The target is tubulin-specific chaperone A from Debaryomycetaceae, possibly a single domain of it.

Target sequence: MGPSPLQIKVNALKRLIKEEKLSKQEVAEQEQHINQMKANNADEYELKKQIQVLEESQRMVPEVTKKVAEYRQALKEFLDSYKGDEDVTEAKELL

Starting minibinder sequence: SSDEDELEFYRAYREFREELDREFARFAREVRRDPDYSPEQARALIALGDLLNDLALDAVFDLYDFLQ

Modelled complex:
């Protein structure tokens, strides 16, 4: 017995919301690390490499936010036509 | 700390997701270019691949939550 279509959508949206939170925490941690490197007069080459890592992490945030919105909309549309007997309480709380 | 553990998990997870995204893009491109598949068959195969990727990513999160 695999997960139902409803459960698949709920699980994916919950995962993406957690990914969004973690992606923002990663950016914040990298910003703090770069600030510490600047305060300690870190080598310019090492600082440039760390800034590139930060920029990559920063680009990931809007990508995940967009996926959260897309999956939330897909869940909403699924629920609008849903005629099954599963409990939809958790799904509705994610909207 | 648990915060450091979560960010470490997220970094490994991000690398895994990026690899799956590249593999799925290649798979979808190959399916769309294959003349043996009708448009409906291609859409179904691509939807199946997308579902399998979602399930794989869910499994990784479930394993992390279990190991906490």
């Amino acid at each position: 017995m695999g997960p139902s279509p409803l459960q698949i959508k709920v699980n994916a949206l919950k995962r993406l919301i957690k990914e969004e939170k973690l992606s923002k925490q990663e950016v914040a941690e990298q910003e703090q690390h770069i600030n510490q490197m600047k305060a300690n007069n870190a080598d310019e080459y090492e600082l440039k490499k760390q800034i590139q890592v930060l920029e990559e992490s920063q680009r990931m945030v809007p990508e995940v936010t967009k996926k959260v919105a897309e999956y939330r909309q897909a869940l909403k549309e699924f629920l609008d036509s849903y005629k099954g007997d599963e409990d939809v309480t958790e799904a509705k709380e994610l909207l | 700390s648990s915060d450091e553990d979560e960010l470490e998990f997220y970094r490994a997870y991000r690398e895994f997701r990026e690899e799956l995204d590249r593999e799925f893009a290649r798979f979808a491109r190959e399916v769309r270019r294959d003349p043996d598949y009708s448009p409906e068959q291609a859409r179904a195969l691509i939807a199946l691949g997308d579902l399998l990727n979602d399930l794989a990513l869910d499994a990784v999160f479930d394993l992390y939550d279990f190991l906490q």

All structures and binding effects here are model predictions, and experiments might show something different.

## Mutant 1: positions 10 and 13

The starting design, as the initial running best, received arginine in place of Tyr10 and phenylalanine in place of Tyr13. On the binder's first helix, Tyr10 had rested against the target's Leu22, Ser23 and Glu26, while Tyr13 hydrogen-bonded to target Arg15 and Glu19.

The modelled interaction became much weaker, with no reliable binding pose, and neither swap was kept. One put charge on a packing surface and the other removed a hydroxyl, so either could have been responsible.

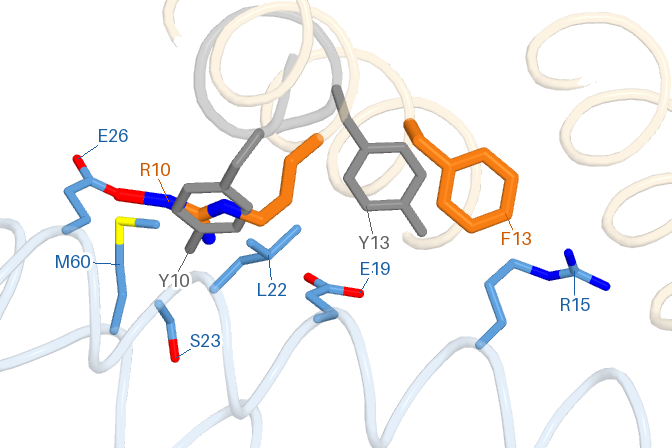
Arginine for Tyr10 and phenylalanine for Tyr13 near target Arg15, Glu19, Leu22 and Glu26, with old side chains gray, new ones orange and target residues blue. In every panel, a dashed line is a polar contact in that particular model; a bond that most other predictions lack is treated as absent in the text.

## Mutant 2: position 14

This mutant had tyrosine in place of Arg14, a first-helix residue that lay against the target's Met60.

The result was a far weaker modelled interaction and no dependable pose. Arginine offers a flexible stalk with a positive tip, and a rigid, neutral ring probably suited this acidic neighborhood less well.

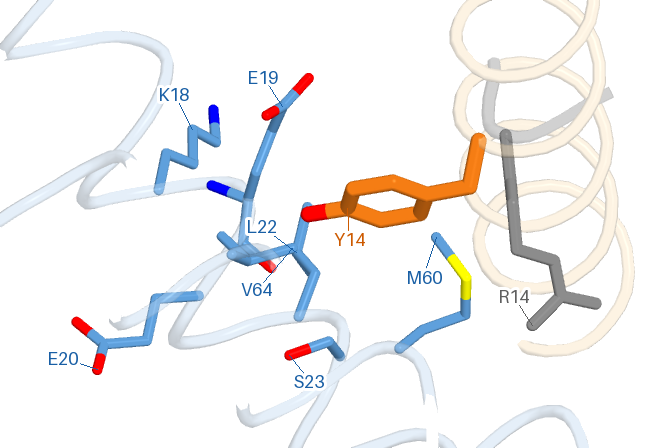
Tyrosine for Arg14, overlaid on the earlier pose near target Glu19, Ser23 and Met60.

## Mutant 3: positions 7 and 10

Arginine went in place of Leu7, which had touched target Gln25, Glu26 and Glu29. Aspartate went in place of Tyr10, the ring against target Leu22, Ser23 and Glu26.

The modelled interaction weakened, and the starting design remained the running best. Arg7 formed a salt bridge with target Glu29 and Asp10 with target Lys18, but the binder shifted and its Arg11 lost the bridges' neighbor, target Glu26. New charge pairs need not pay for the contacts they displace.

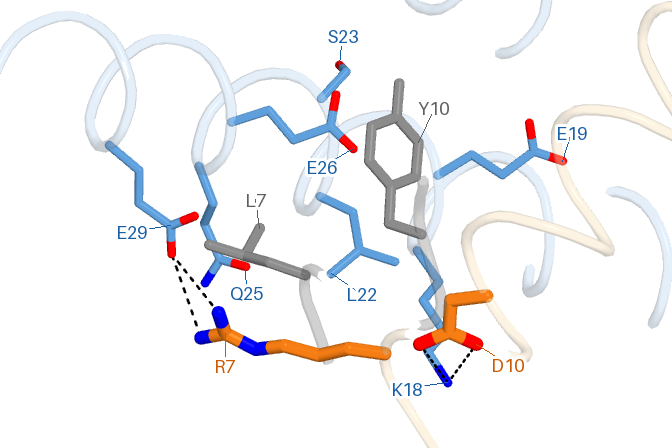
Arginine for Leu7 and aspartate for Tyr10 near target Lys18, Leu22, Glu26 and Glu29.

## Mutant 4: position 57

On the binder's second helix, glycine was put in place of Leu57, which had leaned on the target's Arg15.

This greatly weakened the modelled interaction, leaving the binder's placement uncertain. Glycine has no side chain to cover the hydrocarbon part of an arginine, and it also destabilizes helices. Both effects may have contributed.

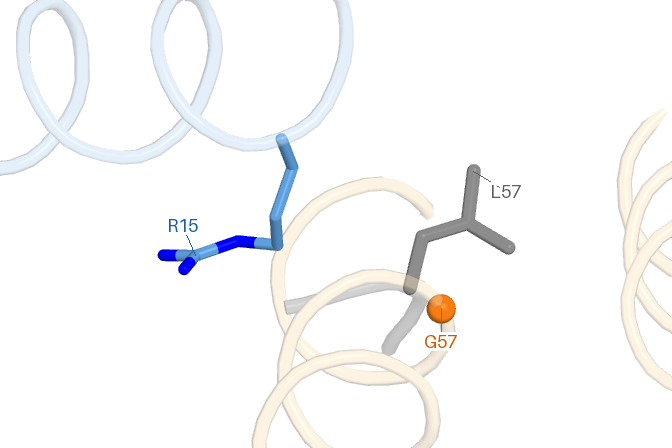
Glycine for Leu57 beside target Arg15.

## Mutant 5: positions 10 and 57

Here arginine in place of Tyr10 accompanied phenylalanine in place of Leu57. The old residues had touched the target around Leu22 and at Arg15, respectively.

The modelled interaction was much weaker, and no convincing pose emerged. Arg10 had now appeared in two poor mutants, though never alone, and a bulkier ring at position 57 could also have fitted badly.

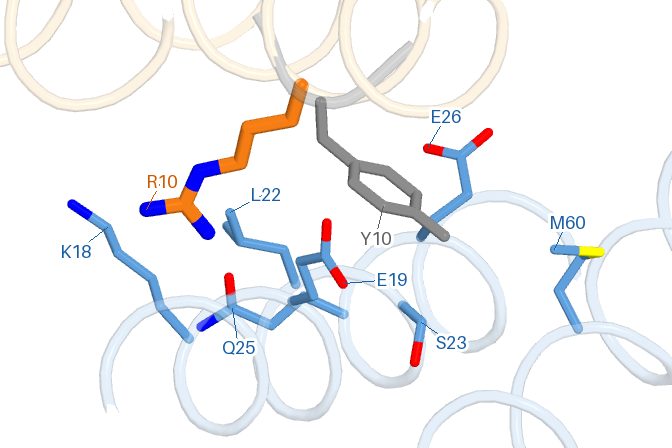
Arginine for Tyr10, overlaid on the earlier pose near target Leu22, Ser23 and Glu26.

## Mutant 6: positions 11 and 14

The swaps were methionine in place of Arg11, which had formed salt bridges with target Glu26 and Glu29, and histidine in place of Arg14, the neighbor of target Met60.

A large drop in the modelled interaction followed, without a trustworthy pose. Removing positive charge opposite an acidic stretch was a plausible cause, although the swaps could not be judged separately.

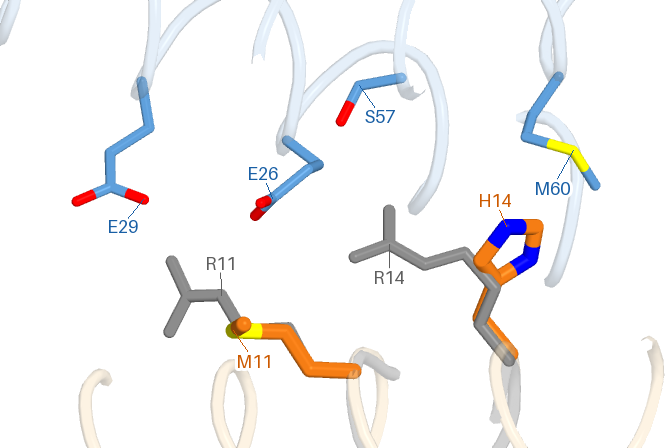
Methionine for Arg11 and histidine for Arg14, overlaid on the earlier pose near target Glu26, Glu29 and Met60.

## Mutant 7: position 10

The only swap was leucine in place of Tyr10, whose ring had covered target Leu22, Ser23 and Glu26.

The modelled interaction grew stronger, and this mutant became the running best. Leu10 sat against target Glu19, Leu22 and Glu26, while binder Arg14 gained a hydrogen bond to target Ser23 and a salt bridge to Glu26. The smaller side chain probably made room for Arg14 while preserving a nonpolar surface, which arginine and aspartate would not have done.

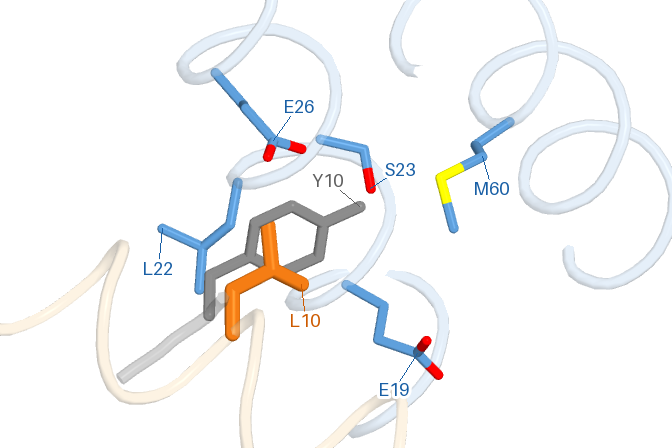
Leucine for Tyr10 among target Glu19, Leu22, Ser23 and Glu26.

## Mutant 8: position 6

With Leu10 carried forward, valine was tried in place of Glu6. This first-helix glutamate had paired with the target's Lys18 and touched Leu22.

The modelled interaction fell sharply, and the pose could not be established. Valine cannot form that salt bridge, and its short, branched side chain is less comfortable in a helix, so the loss may have had both causes.

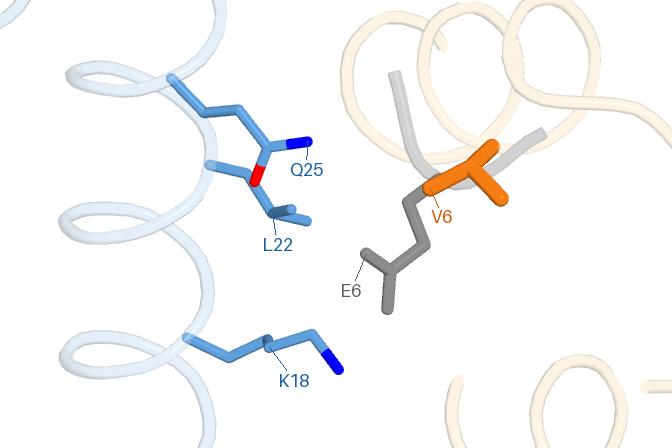
Valine for Glu6, overlaid on the earlier pose near target Lys18 and Leu22.

## Mutant 9: positions 13 and 58

Phenylalanine in place of Tyr13 was combined with glutamate in place of Asp58. Tyr13 had hydrogen-bonded to target Arg15 and touched Glu19. From the second helix, Asp58 had hydrogen-bonded to target Asn11 and formed a salt bridge with Arg15.

Although both swaps were conservative, the modelled interaction was far weaker, with no credible pose. Each altered a partner of target Arg15, suggesting that the geometry there was demanding.

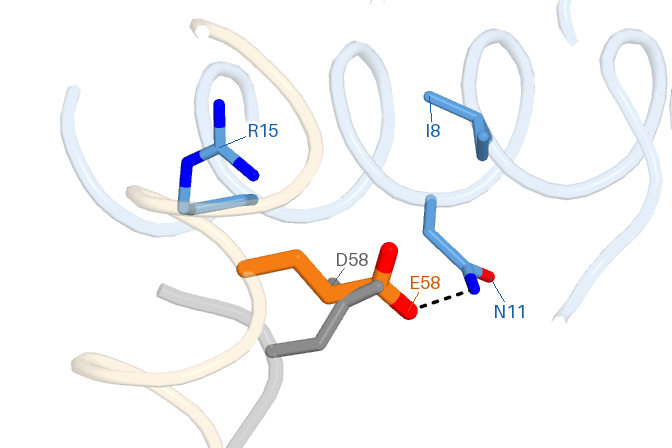
Glutamate for Asp58 near target Ile8, Asn11 and Arg15.

## Mutant 10: position 61

This mutant carried arginine in place of Phe61, a second-helix ring that lay against the target's Arg15 and Lys18.

The modelled interaction weakened greatly and yielded no reliable pose. An aromatic ring can nestle against the long stalks of basic residues, whereas another positive charge would probably be repelled by them.

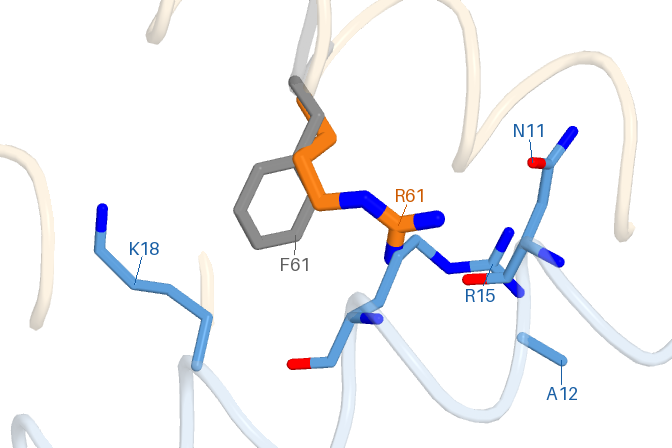
Arginine for Phe61, overlaid on the earlier pose near target Arg15 and Lys18.

## Mutant 11: positions 58 and 61

Proline was placed at position 58 in place of aspartate, the partner of target Asn11 and Arg15. Tyrosine came in place of Phe61, which had rested on target Arg15 and Lys18.

The outcome was a much weaker modelled interaction and an unresolved pose. Proline removes the charge and interrupts a helix's backbone hydrogen bonds, making it the likelier cause, but tyrosine's own effect remained unknown.

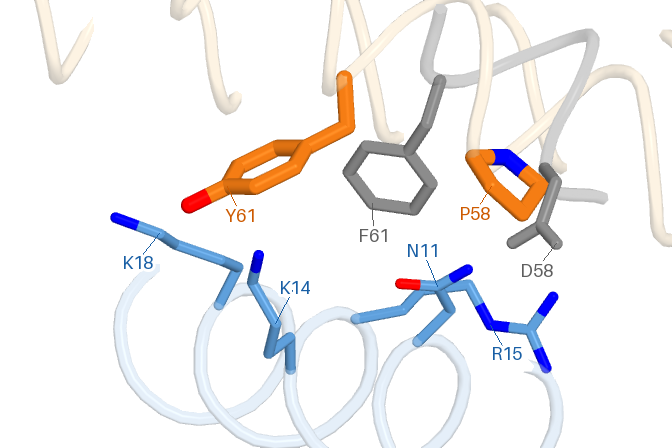
Proline for Asp58 and tyrosine for Phe61 near target Asn11, Arg15 and Lys18.

## Mutant 12: positions 7 and 54

The binder received isoleucine in place of Leu7, which had touched target Glu26 and Glu29, and proline in place of Asp54. That second-helix aspartate had contacted target Ile8 and formed a salt bridge with Arg15.

The modelled interaction came out far weaker. Ile7 touched target Gln25 instead, and Pro54 still met Ile8 but could not pair with Arg15. Binder Leu51 also lost target Ile8, perhaps because proline distorted the helix, though neither swap was tested alone.

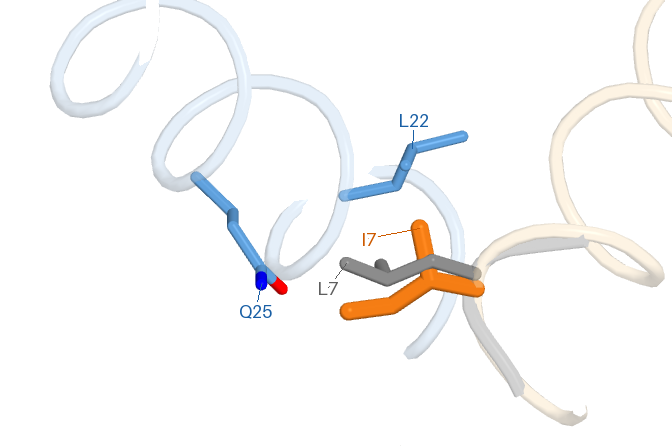
Isoleucine for Leu7 near target Leu22 and Gln25, with the old binder overlaid on the new pose.

## Mutant 13: positions 51 and 68

This mutant had aspartate in place of Leu51, a second-helix contact for target Ile8, and asparagine in place of Gln68, which ended the chain and had no lasting target contact.

There was a steep decline in the modelled interaction. Asp51 still touched target Ile8, binder Asp54 no longer did, and Asn68 stayed clear of the target. A charge against a hydrophobic side chain was the more plausible problem.

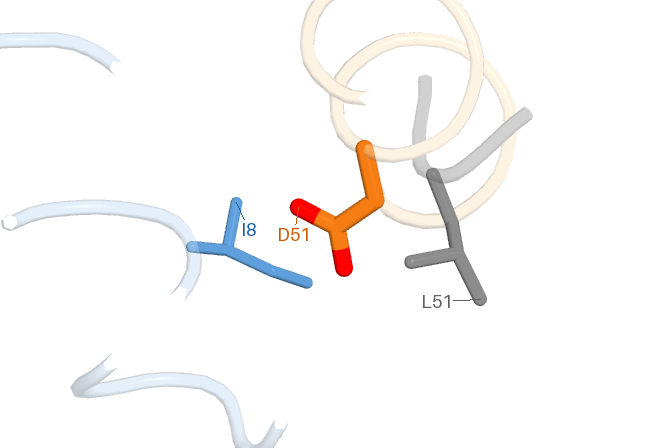
Aspartate for Leu51 beside target Ile8.

## Mutant 14: position 11

Glutamine was introduced in place of Arg11, which in the running best formed a salt bridge with the target's Glu26.

The modelled interaction got weaker. Gln11 only grazed Glu26, and binder Leu10 and Arg17 both lost their close fit against target Glu19. A shorter, neutral side chain apparently could not replace arginine's reach and charge.

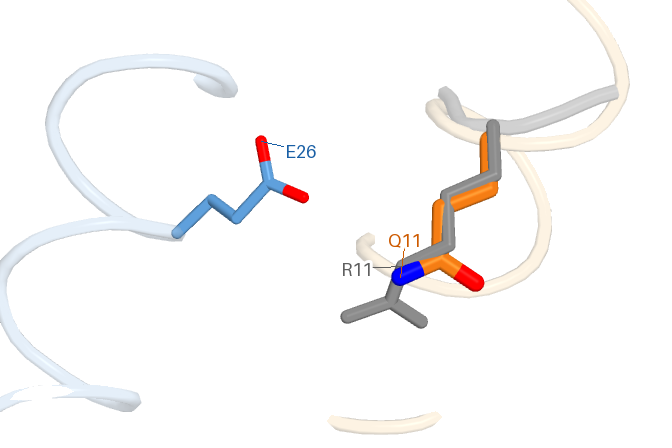
Glutamine for Arg11 near target Glu26.

## Mutant 15: position 13

Phenylalanine in place of Tyr13 was now tested alone. The tyrosine had hydrogen-bonded to target Arg15 and lain against Glu19.

This swap left the modelled interaction much weaker. Phe13 touched both target residues, but the hydrogen bond was gone. The hydroxyl therefore seemed important, and its removal might have been enough to explain mutants 1 and 9.

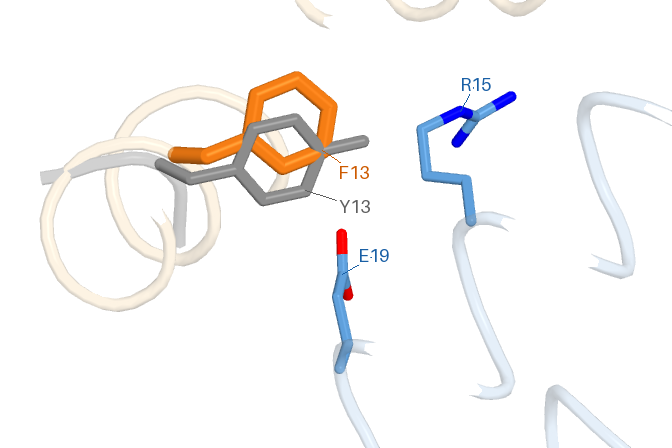
Phenylalanine for Tyr13 beside target Arg15 and Glu19.

## Mutant 16: positions 7 and 47

Arginine in place of Leu7 was paired with aspartate in place of Ala47. Leu7 had touched target Glu26 and Glu29, while Ala47, on the second helix, made no consistent target contact.

The modelled interaction strengthened, and both swaps joined Leu10 in the new running best. Arg7 lay along target Leu22 and formed a salt bridge with Glu29, while Asp47 stayed out of contact. Arginine's nonpolar stalk and charged tip offered a plausible explanation, which would point to Asp10 as the trouble in mutant 3. A contribution from Asp47 could not be excluded.

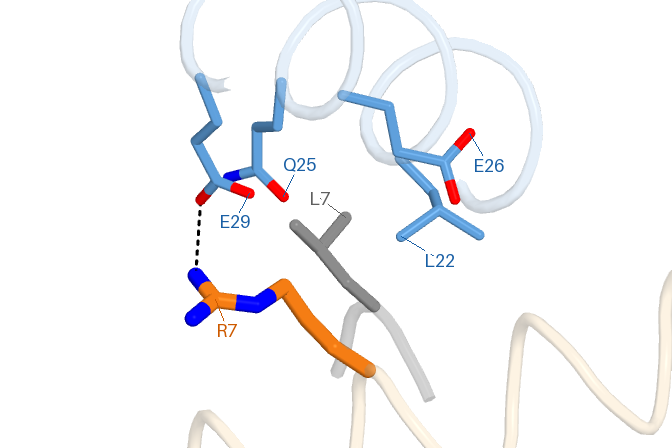
Arginine for Leu7 near target Leu22, Gln25, Glu26 and Glu29.

## Mutant 17: position 58

The swap was glutamine in place of Asp58, which had held target Asn11 by a hydrogen bond and Arg15 by a salt bridge.

A weaker modelled interaction resulted. Gln58 hydrogen-bonded to Arg15 but lost Asn11, and the binder shifted, breaking the salt bridges from its Glu6 and Arg7. Together with the glutamate and proline mutants, this suggested that the site preferred a short, negatively charged side chain.

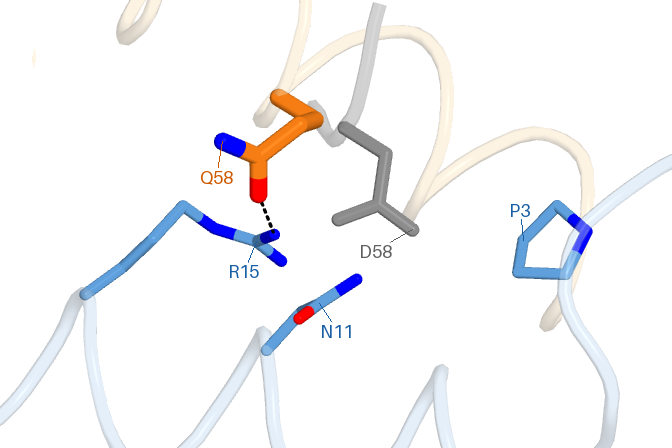
Glutamine for Asp58 near target Pro3, Asn11 and Arg15.

## Mutant 18: positions 33 and 45

Serine went in place of Arg33 on the first helix, and isoleucine in place of Leu45 on the second. Neither old residue had been in regular contact with the target.

The modelled interaction was essentially unchanged, and the swaps were not carried forward. Both new residues stayed off the interface, which probably explained the tolerance. Binder Asp54 regained a salt bridge with target Arg15, without evident benefit.

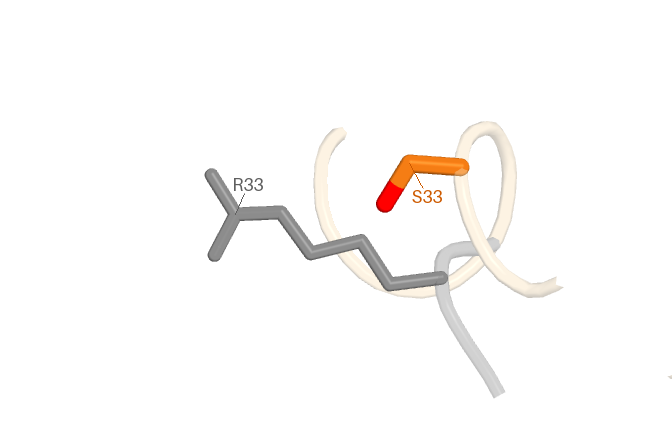
Serine for Arg33, with no target residue close enough to be drawn.

## Mutant 19: positions 14 and 17

This mutant combined serine in place of Arg14 with tryptophan in place of Arg17, both on the first helix. Arg14 had touched target Glu19 and Met60 and bonded to Ser23 and Glu26. Arg17 had touched target Leu16 and paired with Glu19, though it sat near the like-charged Lys67.

The modelled interaction became far weaker, and no dependable pose remained. Losing both charges opposite the target's glutamates was a likely reason, and tryptophan's bulk may have added to it.

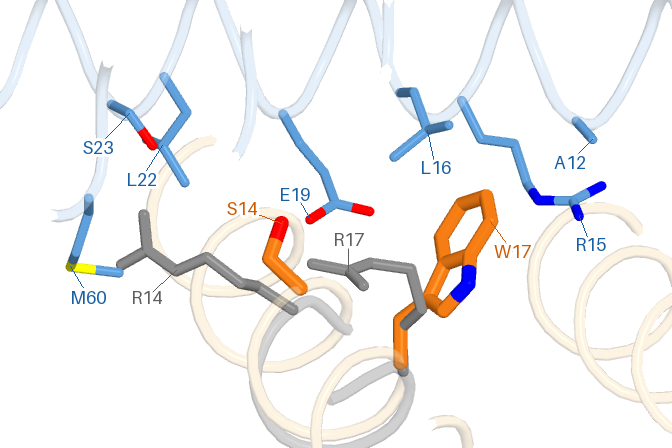
Serine for Arg14 and tryptophan for Arg17, overlaid on the earlier pose near target Leu16, Glu19, Ser23 and Met60.

## What the target wants

The best design overall was mutant 16, with arginine in place of Leu7, leucine in place of Tyr10 and aspartate in place of Ala47. Its modelled interaction was much stronger than the starting design's, and its pose was predicted with confidence.

Final sequence: SSDEDEREFLRAYREFREELDREFARFAREVRRDPDYSPEQARALIDLGDLLNDLALDAVFDLYDFLQ

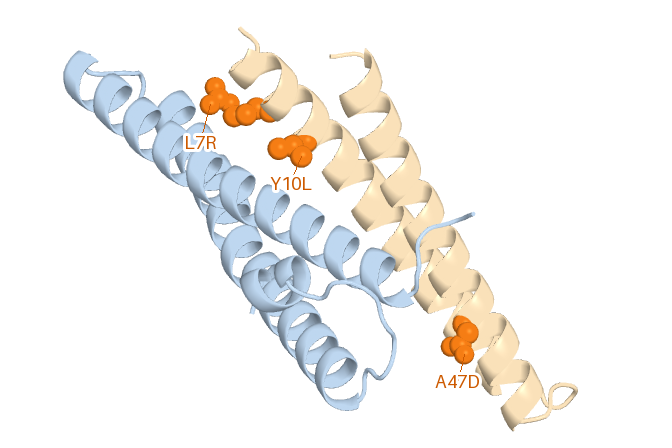
The final complex, with the target pale blue, the binder pale orange and the side chains that differ from the start as orange spheres.

Along the target's Glu19, Leu22, Glu26 and Glu29, the predictions favored long, positive binder side chains. Arginine at positions 7, 14 and 17 supplied both packing and salt bridges. Arginine also outperformed glutamine at position 11, although it ended up against target Leu22. Among these charges, position 10 did best with a modest nonpolar residue, leucine, which finally rested on target Lys18.

Around the target's Arg15 and Lys18, the predictions favored a precise mixture: Tyr13 with its hydroxyl, the short acid Asp58 reaching both target Asn11 and Arg15, Glu6 to pair with Lys18, and Leu57 and Phe61 for nonpolar cover.

The predictions argued against removing those charges or that hydroxyl, and against glycine at position 57 or positive charge at 61. With less certainty, because the swaps came in pairs, they also disfavored proline in the second helix and charge at positions 10 or 51.